Side-chain replacements in a nanobody modelled against ribonuclease P protein component 1

The starting design is a nanobody modelled on the β-strands and adjoining loops of ribonuclease P protein component 1 from Acidiplasma. It lies against them sideways, using framework residues as well as its three complementarity-determining regions (CDRs). All structures and binding effects described here are computed, and none has been measured.

Target sequence: MINNDIYLQEFIGNYIEVISSSNNNNIGLHGYVVDETKNTLIIDHSGKQKVVPKAYSKFRIWISGNPYDLEGSLIIMKPEDRTKEKKKIFKKLRRND

Starting nanobody sequence: EVQLVESGGGLVQPGGSLRLSCAASGVTFSSNIMGWFRQAPGKGREFVATHSIRISGERTNYADSVKGRFTISRDNAGNSVYLQMNSLRAEDTAVYYCLFIKFLDPNYESLDNYWGQGTQVTVSS

The two are predicted to dock like this:
């Protein structure tokens, strides 16, 4: 299990599901992540790509067949920054929340 | 309007190689994603590979089942995507679909997506 390390992983190409969201219309959206921005994930949902906000959302992502839950508020950053500044960024986001 | 034409499928022996091509027409290229999904009989469509062109650069990603065997690439103009498939196995047998994602705004808040009609890959001795 890679608890805190999951926040440093590449999300593109992995299967994801929105398990909680302030926008009820987003709950249950699932599919493969095809891109990531600072504020959003783009997922392929049944052949249609959807833009899903990271804020106020919880995700379940499958990496190498294992599910992990992600807090969307902890990943509001560019993907290149998220994977580059491991402990510092994650610790700051965790404690400032 | 974006149109996608796939080619390169066929019958190949286990361990063999194929190269798929997908040509996009009617595109303007800023940030976009091209890629490949596949669907075997009786199964859902599954992710194979993507190539993203972003303001910050280019990124590729692969399904775990194809890493090290498949390589995605683009031509210099960026309007064609290729999938080089090496060390093919029977489980790679599927219809392979080209995907193109066009972003409608610079903040990636709206998109259109386009699928090709598919090309059959059969790996059999």
């Amino acid at each position: 299990m890679i608890n805190n390390d999951i926040y440093l992983q590449e999300f593109i190409g992995n299967y994801i599901e929105v398990i909680s969201s302030s926008n009820n219309n987003n709950i249950g959206l699932h599919g493969y992540v095809v891109d990531e921005t600072k504020n959003t994930l783009i997922i392929d949902h049944s052949g249609k790509q959807k833009v899903v906000p990271k804020a106020y959302s919880k995700f379940r992502i499958w990496i190498s067949g294992n599910p992990y839950d992600l807090e969307g508020s902890l990943i509001i950053m560019k993907p290149e920054d998220r994977t580059k500044e491991k402990k510092k960024i994650f610790k700051k986001l965790r404690r400032n929340d | 309007e974006v149109q996608l034409v796939e080619s390169g499928g066929g019958l190949v022996q286990p361990g063999g190689s194929l190269r798929l091509s997908c040509a996009a027409s009617g595109v303007t290229f800023s940030s976009n994603i091209m890629g490949w999904f596949r669907q075997a009989p009786g199964k859902g469509r599954e992710f194979v590979a993507t190539h993203s062109i972003r303001i910050s650069g280019e990124r590729t990603n692969y399904a775990d089942s194809v890493k090290g065997r498949f390589t995605i690439s683009r031509d210099n103009a960026g309007n064609s995507v290729y999938l080089q498939m090496n060390s093919l196995r029977a489980e790679d047998t599927a219809v392979y679909y080209c995907l193109f994602i066009k972003f409608l705004d610079p903040n990636y808040e709206s998109l259109d997506n386009y699928w090709g009609q598919g090309t059959q890959v059969t790996v059999s001795s």

Residues are numbered sequentially along each chain, without an antibody numbering scheme. The nanobody's CDR3 covers target residues V34, T37, I42, Q49 and V51, while its framework residues F37 and F47 rest on the target's Y32 and nearby residues. In CDR2, R54 and R59 form salt bridges with the target's D35 and E10, respectively. Each design below is made from the best one so far, called the current lead, and is compared with it.

The first design carries E109T in CDR3, where the glutamate only grazes the target's V51. Given this replacement, the variant is expected to surpass the starting design by a wide margin in binding the target, and it becomes the current lead. The threonine touches V51 just as lightly, so the contacts do not explain the gain. Removing a negative charge near a partly acidic surface may contribute.

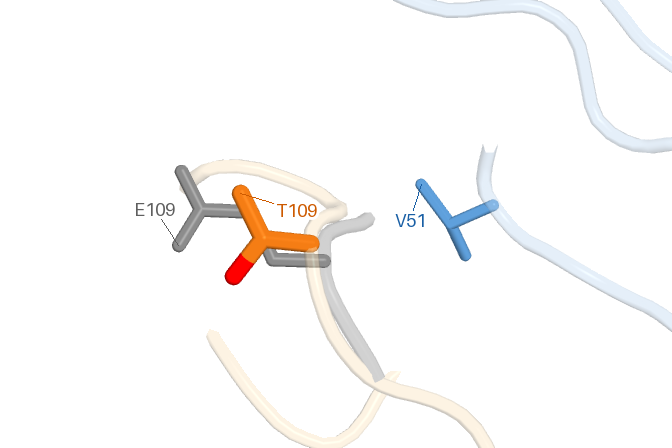
E109T beside target V51, with the old side chain in gray, the new one in orange and the target in blue. These views use one predicted model apiece and draw its polar contacts as dashes; the text counts only contacts that most of the models share.

In CDR1, I33V shortens a side chain that rests against the target's D35. The replacement is predicted to leave complex formation essentially unaffected, and the lead stands. Valine keeps the same contact, which suggests that the extra carbon of isoleucine adds little.

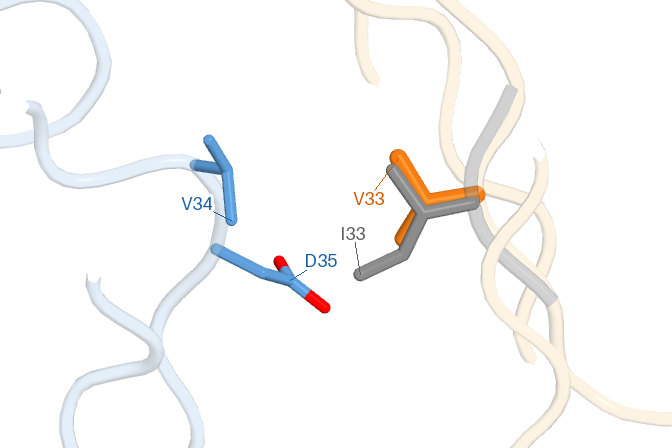
I33V with target residues V34 and D35.

L99W replaces a CDR3 leucine that, in the current lead, lightly brushes the target's V34 and Q49. With tryptophan, the nanobody is predicted to rank below the lead as a binder, and leucine stays. The indole lies more fully against both residues, so closer contact does not guarantee improvement. Its bulk may be awkward to accommodate here.

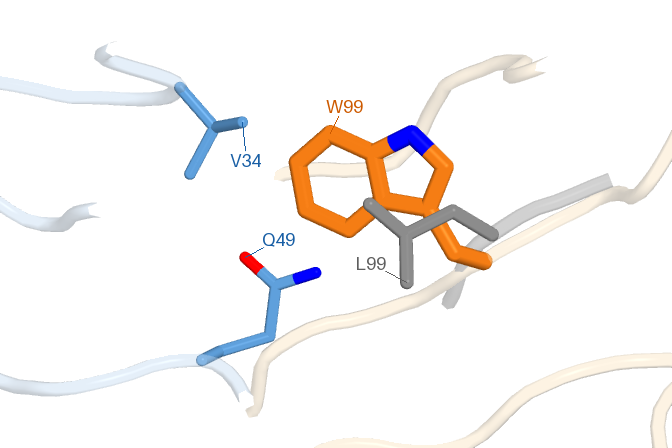
L99W with target residues V34 and Q49.

Further along CDR3, L111Y alters a leucine seated on the target's I42, Q49 and V51. The variant is expected to fall far short of the lead in binding and is dropped. The model cannot place it reliably on the target. A plausible inference is that this largely nonpolar patch fits a branched aliphatic side chain better than a long, rigid ring ending in a hydroxyl.

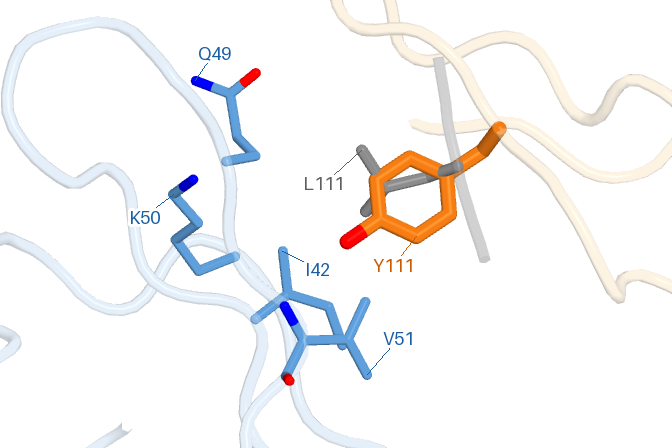
L111Y laid onto the earlier design's pose, with target residues I42, Q49, K50 and V51.

The next design combines S52E in CDR2 with F103Y in CDR3. The serine sits at the edge of contact with the target's D35, and the phenylalanine leans on its I42. Together the replacements are predicted to disfavor complex formation strongly, and the pair is set aside. No dependable binding arrangement emerges. Repulsion between the new glutamate and D35 is a reasonable suspicion, but this design cannot separate the two changes.

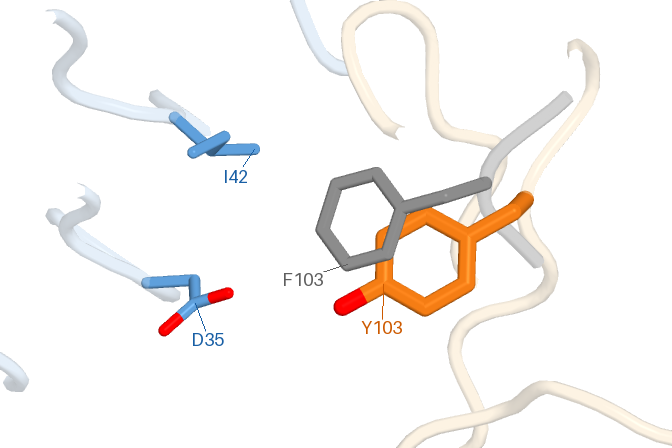
F103Y with target residues D35 and I42.

R54G removes the CDR2 arginine that pairs with the target's D35 and hydrogen bonds to the backbone of E36. With glycine, the nanobody ranks below the lead in predicted binding, so arginine is retained. Position 54 loses steady contact, and the nanobody's R59 takes up a salt bridge with D35. Nanobody R45 also loses a salt bridge with target D44, and nanobody Y108 leaves target T37. The arginine appears to help hold the wider interface in place.

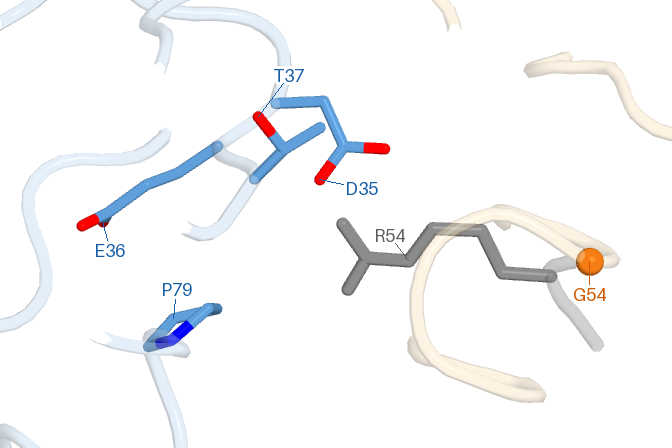
R54G with target residues D35, E36, T37 and P79.

S52R returns to the CDR2 serine that scarcely reaches the target's D35. Given this replacement, the variant is expected to bind far better than the lead, and it takes its place. The new arginine forms a salt bridge with D35, while the nanobody's R54 keeps its own but gives up the hydrogen bond to the E36 backbone. A long, positive side chain apparently suits this carboxylate, consistent with the suspicion about glutamate at the same position.

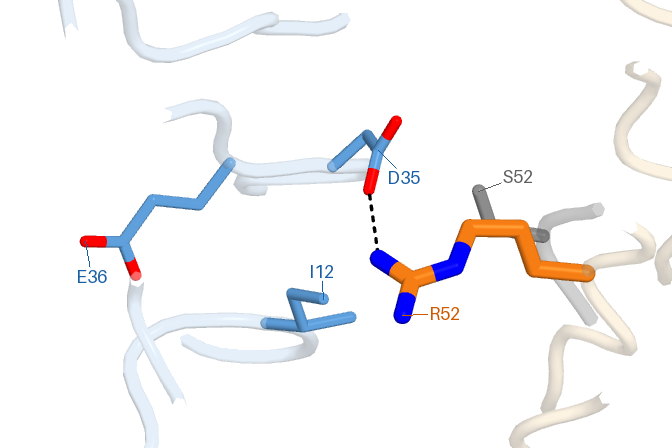
S52R with target residues I12, D35 and E36.

In this new background, R54H replaces one of the two arginines paired with the target's D35. The change is predicted to disfavor complex formation sharply, and the lead is unchanged. The histidine makes no lasting contact, although the nanobody's R59 now touches target P79. Shorter and mostly uncharged, histidine probably leaves D35 short of a partner that nothing else in this design supplies.

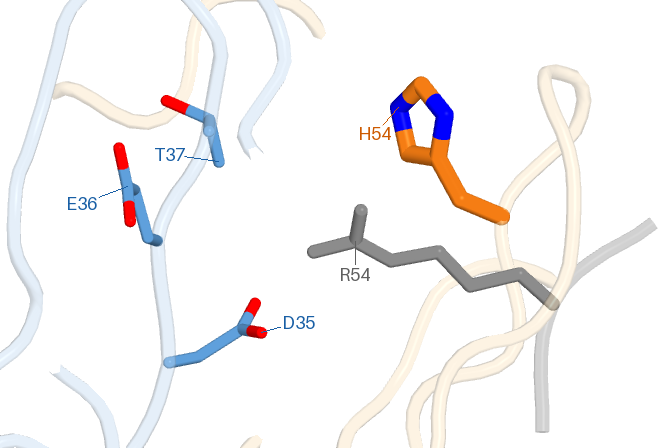
R54H with target residues D35, E36 and T37.

I101P changes a CDR3 isoleucine that lies across the target's V34 and Q49. With proline, the nanobody is predicted to rank far below the lead as a binder, and the replacement is discarded. Its position on the target becomes uncertain. Proline offers less nonpolar reach, lacks a backbone NH and restricts the chain, any of which could disturb this part of CDR3.

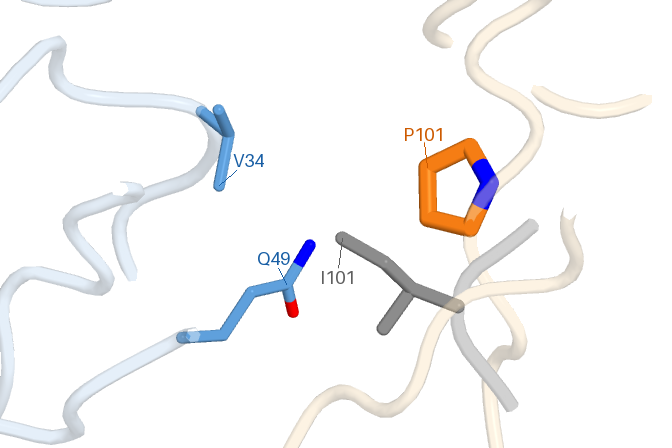
I101P with target residues V34 and Q49.

Another design pairs I33F with I101L, changing the CDR1 isoleucine on the target's D35 and the CDR3 isoleucine on its V34 and Q49. It is expected to fall well short of the lead in binding, a large loss, and both isoleucines stay. The phenylalanine covers V34 as well as D35, whereas the leucine keeps only Q49. Nanobody N113 gains a hydrogen bond to Q49, but nanobody F37 loses target Y32. The packing around V34 seems to be unfavorably rearranged, though neither replacement can be blamed individually.

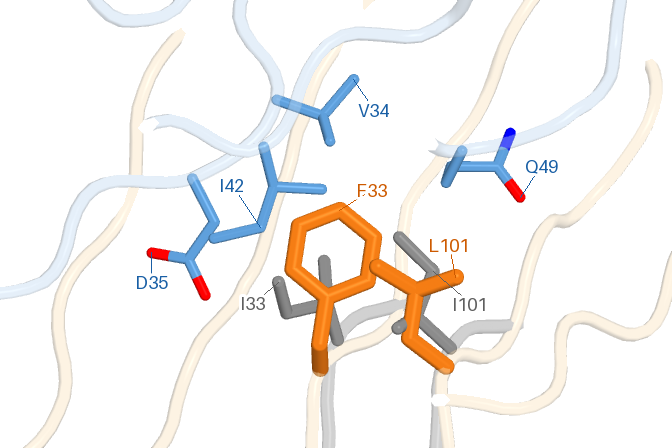
I101L and I33F with target residues V34, D35, I42 and Q49.

R54H and F103Y are then made together, replacing an arginine paired with the target's D35 and a phenylalanine resting on its I42. The combination is predicted to favor complex formation and becomes the current lead. Both H54 and Y103 hydrogen bond to D35, and the nanobody's R52 lies more closely against it. Since R54H alone gives a large predicted loss, the tyrosine accounts for the recovery in this background, probably because its hydroxyl gives the carboxylate another donor. This also points toward S52E as the liability in the earlier pair.

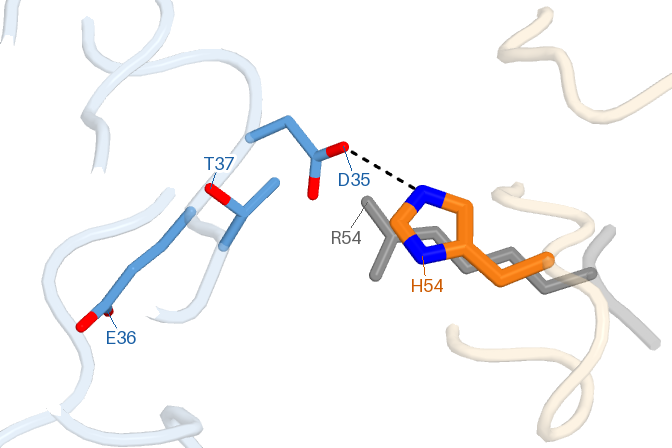
R54H, from the design that also carries F103Y, with target residues D35, E36 and T37.

N113K alters a CDR3 asparagine that nestles against the target's Q49 and hydrogen bonds to the backbone at G47 and Q49. With lysine, the nanobody ranks far below the lead in predicted binding and is not pursued. The model finds no convincing placement for it. Lysine may be too long for these close hydrogen bonds, and it would bring positive charge near the target's K48.

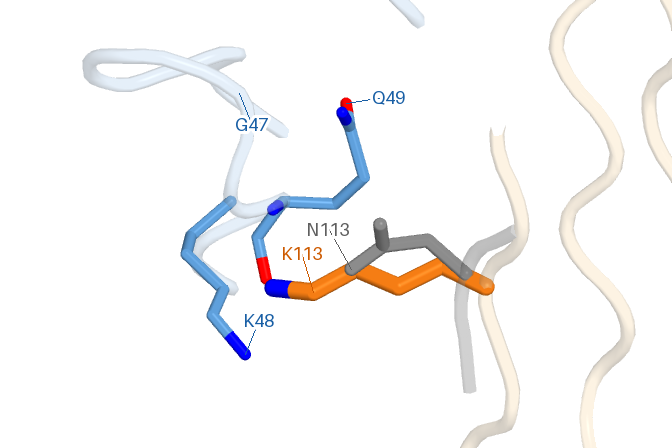
N113K laid onto the earlier design's pose, with target residues G47, K48 and Q49.

F29S in CDR1 and I55L in CDR2 change two residues that have no persistent contact with the target. Given both, the variant is expected to roughly equal the lead in binding, and the lead is kept. Neither new side chain engages the target, as would be expected of positions outside the interface.

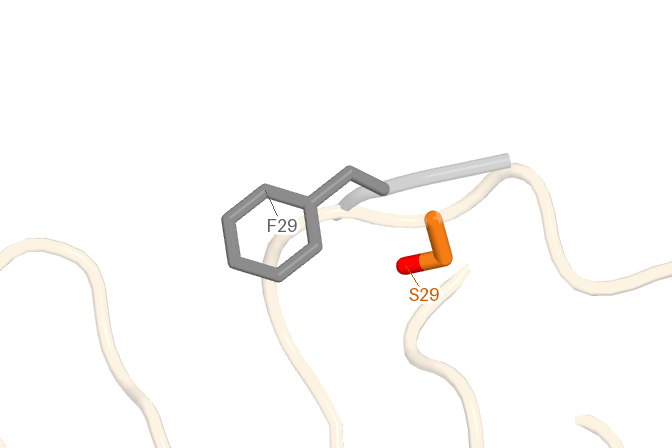
F29S, with no target residue close enough to be drawn.

T50G and Y103R together replace a CDR2 threonine that skims the target's I12 and V34 and the CDR3 tyrosine bonded to its D35. The pair is predicted to weigh heavily against complex formation and is left behind. No reliable pose remains to inspect. Glycine may loosen CDR2, or arginine may fit poorly where the ring sat, but the two effects cannot be separated.

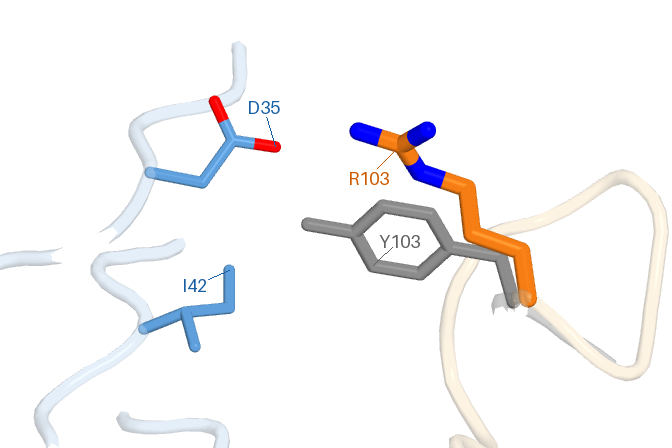
Y103R laid onto the earlier design's pose, with target residues D35 and I42.

Y108D replaces the CDR3 tyrosine that covers T37 in a target loop. With aspartate, the nanobody is predicted to rank below the lead as a binder, so tyrosine remains. The aspartate only grazes target T37, T40 and V51, and hydrogen bonds are lost from nanobody H54 to D35 and from nanobody N113 to the Q49 backbone. The ring probably steadies the interface in a way that a small, negative side chain cannot.

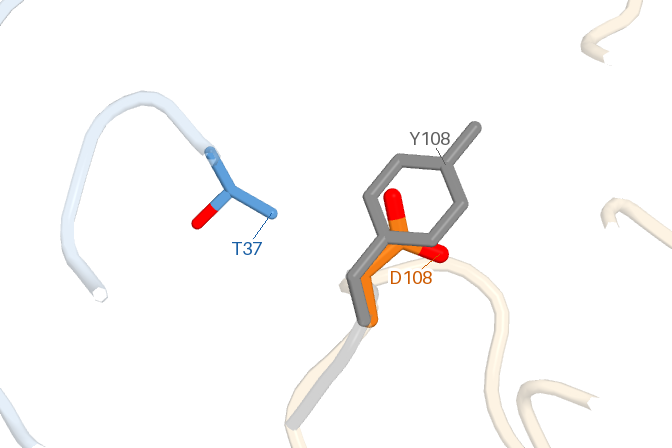
Y108D with target residue T37.

N113S revisits the CDR3 asparagine bonded to the target's backbone at G47 and Q49. The variant is expected to match the lead in binding and does not displace it. Serine gives up those backbone bonds but hydrogen bonds to Q49 and still lies against it, while nanobody Y103 gains contact with target I42. Taken with the lysine result, this suggests that a compact polar side chain matters more than the exact bonding pattern.

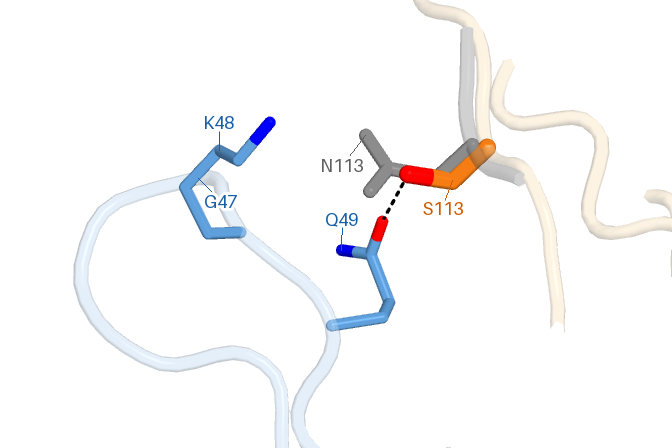
N113S with target residues G47, K48 and Q49.

H54S replaces the CDR2 histidine that hydrogen bonds to the target's D35. The replacement is predicted to leave complex formation about the same, and the lead is retained. Serine makes no steady contact, so the histidine's bond appears dispensable once the nanobody's R52 and Y103 both engage D35.

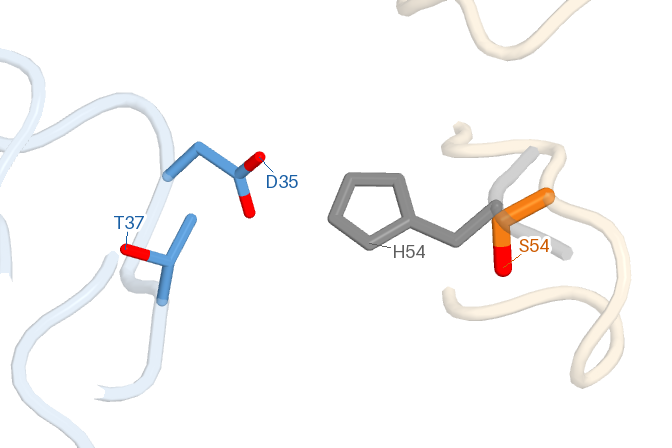
H54S with target residues D35 and T37.

The best design overall therefore carries S52R, R54H, F103Y and E109T. Its interface is modelled with confidence, and it is predicted to bind far better than the starting design.

Final nanobody sequence: EVQLVESGGGLVQPGGSLRLSCAASGVTFSSNIMGWFRQAPGKGREFVATHRIHISGERTNYADSVKGRFTISRDNAGNSVYLQMNSLRAEDTAVYYCLFIKYLDPNYTSLDNYWGQGTQVTVSS

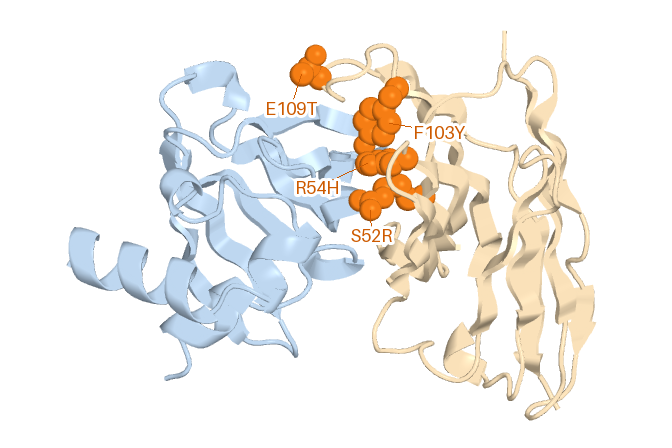
The final complex, with the target in pale blue, the nanobody in pale orange and the side chains that differ from the start as orange spheres.

The predictions favor a binder that gives the target's D35 several complementary partners. Arginine at nanobody position 52 supplies a salt bridge, supported either by arginine at 54 or by tyrosine at 103. With the tyrosine present, position 54 tolerates histidine or serine. Over the target's V34, I42, Q49 and V51, the favored side chains are medium-sized and aliphatic: leucine at nanobody positions 99 and 111 and isoleucine at 101. Position 33 accepts isoleucine or valine, tyrosine at 108 covers target T37, and a small polar residue at 113 meets target Q49. Nanobody F37, F47, R59, N61 and W115 complete the modelled interface, although no replacement tests them.

The predictions weigh against large aromatic rings at nanobody positions 99 and 111, proline at 101, lysine at 113 and the removal of a partner for D35 without compensation. They also disfavor acidic side chains at 108 and 109, where threonine is preferred to glutamate, and probably at 52, directly facing the target's D35.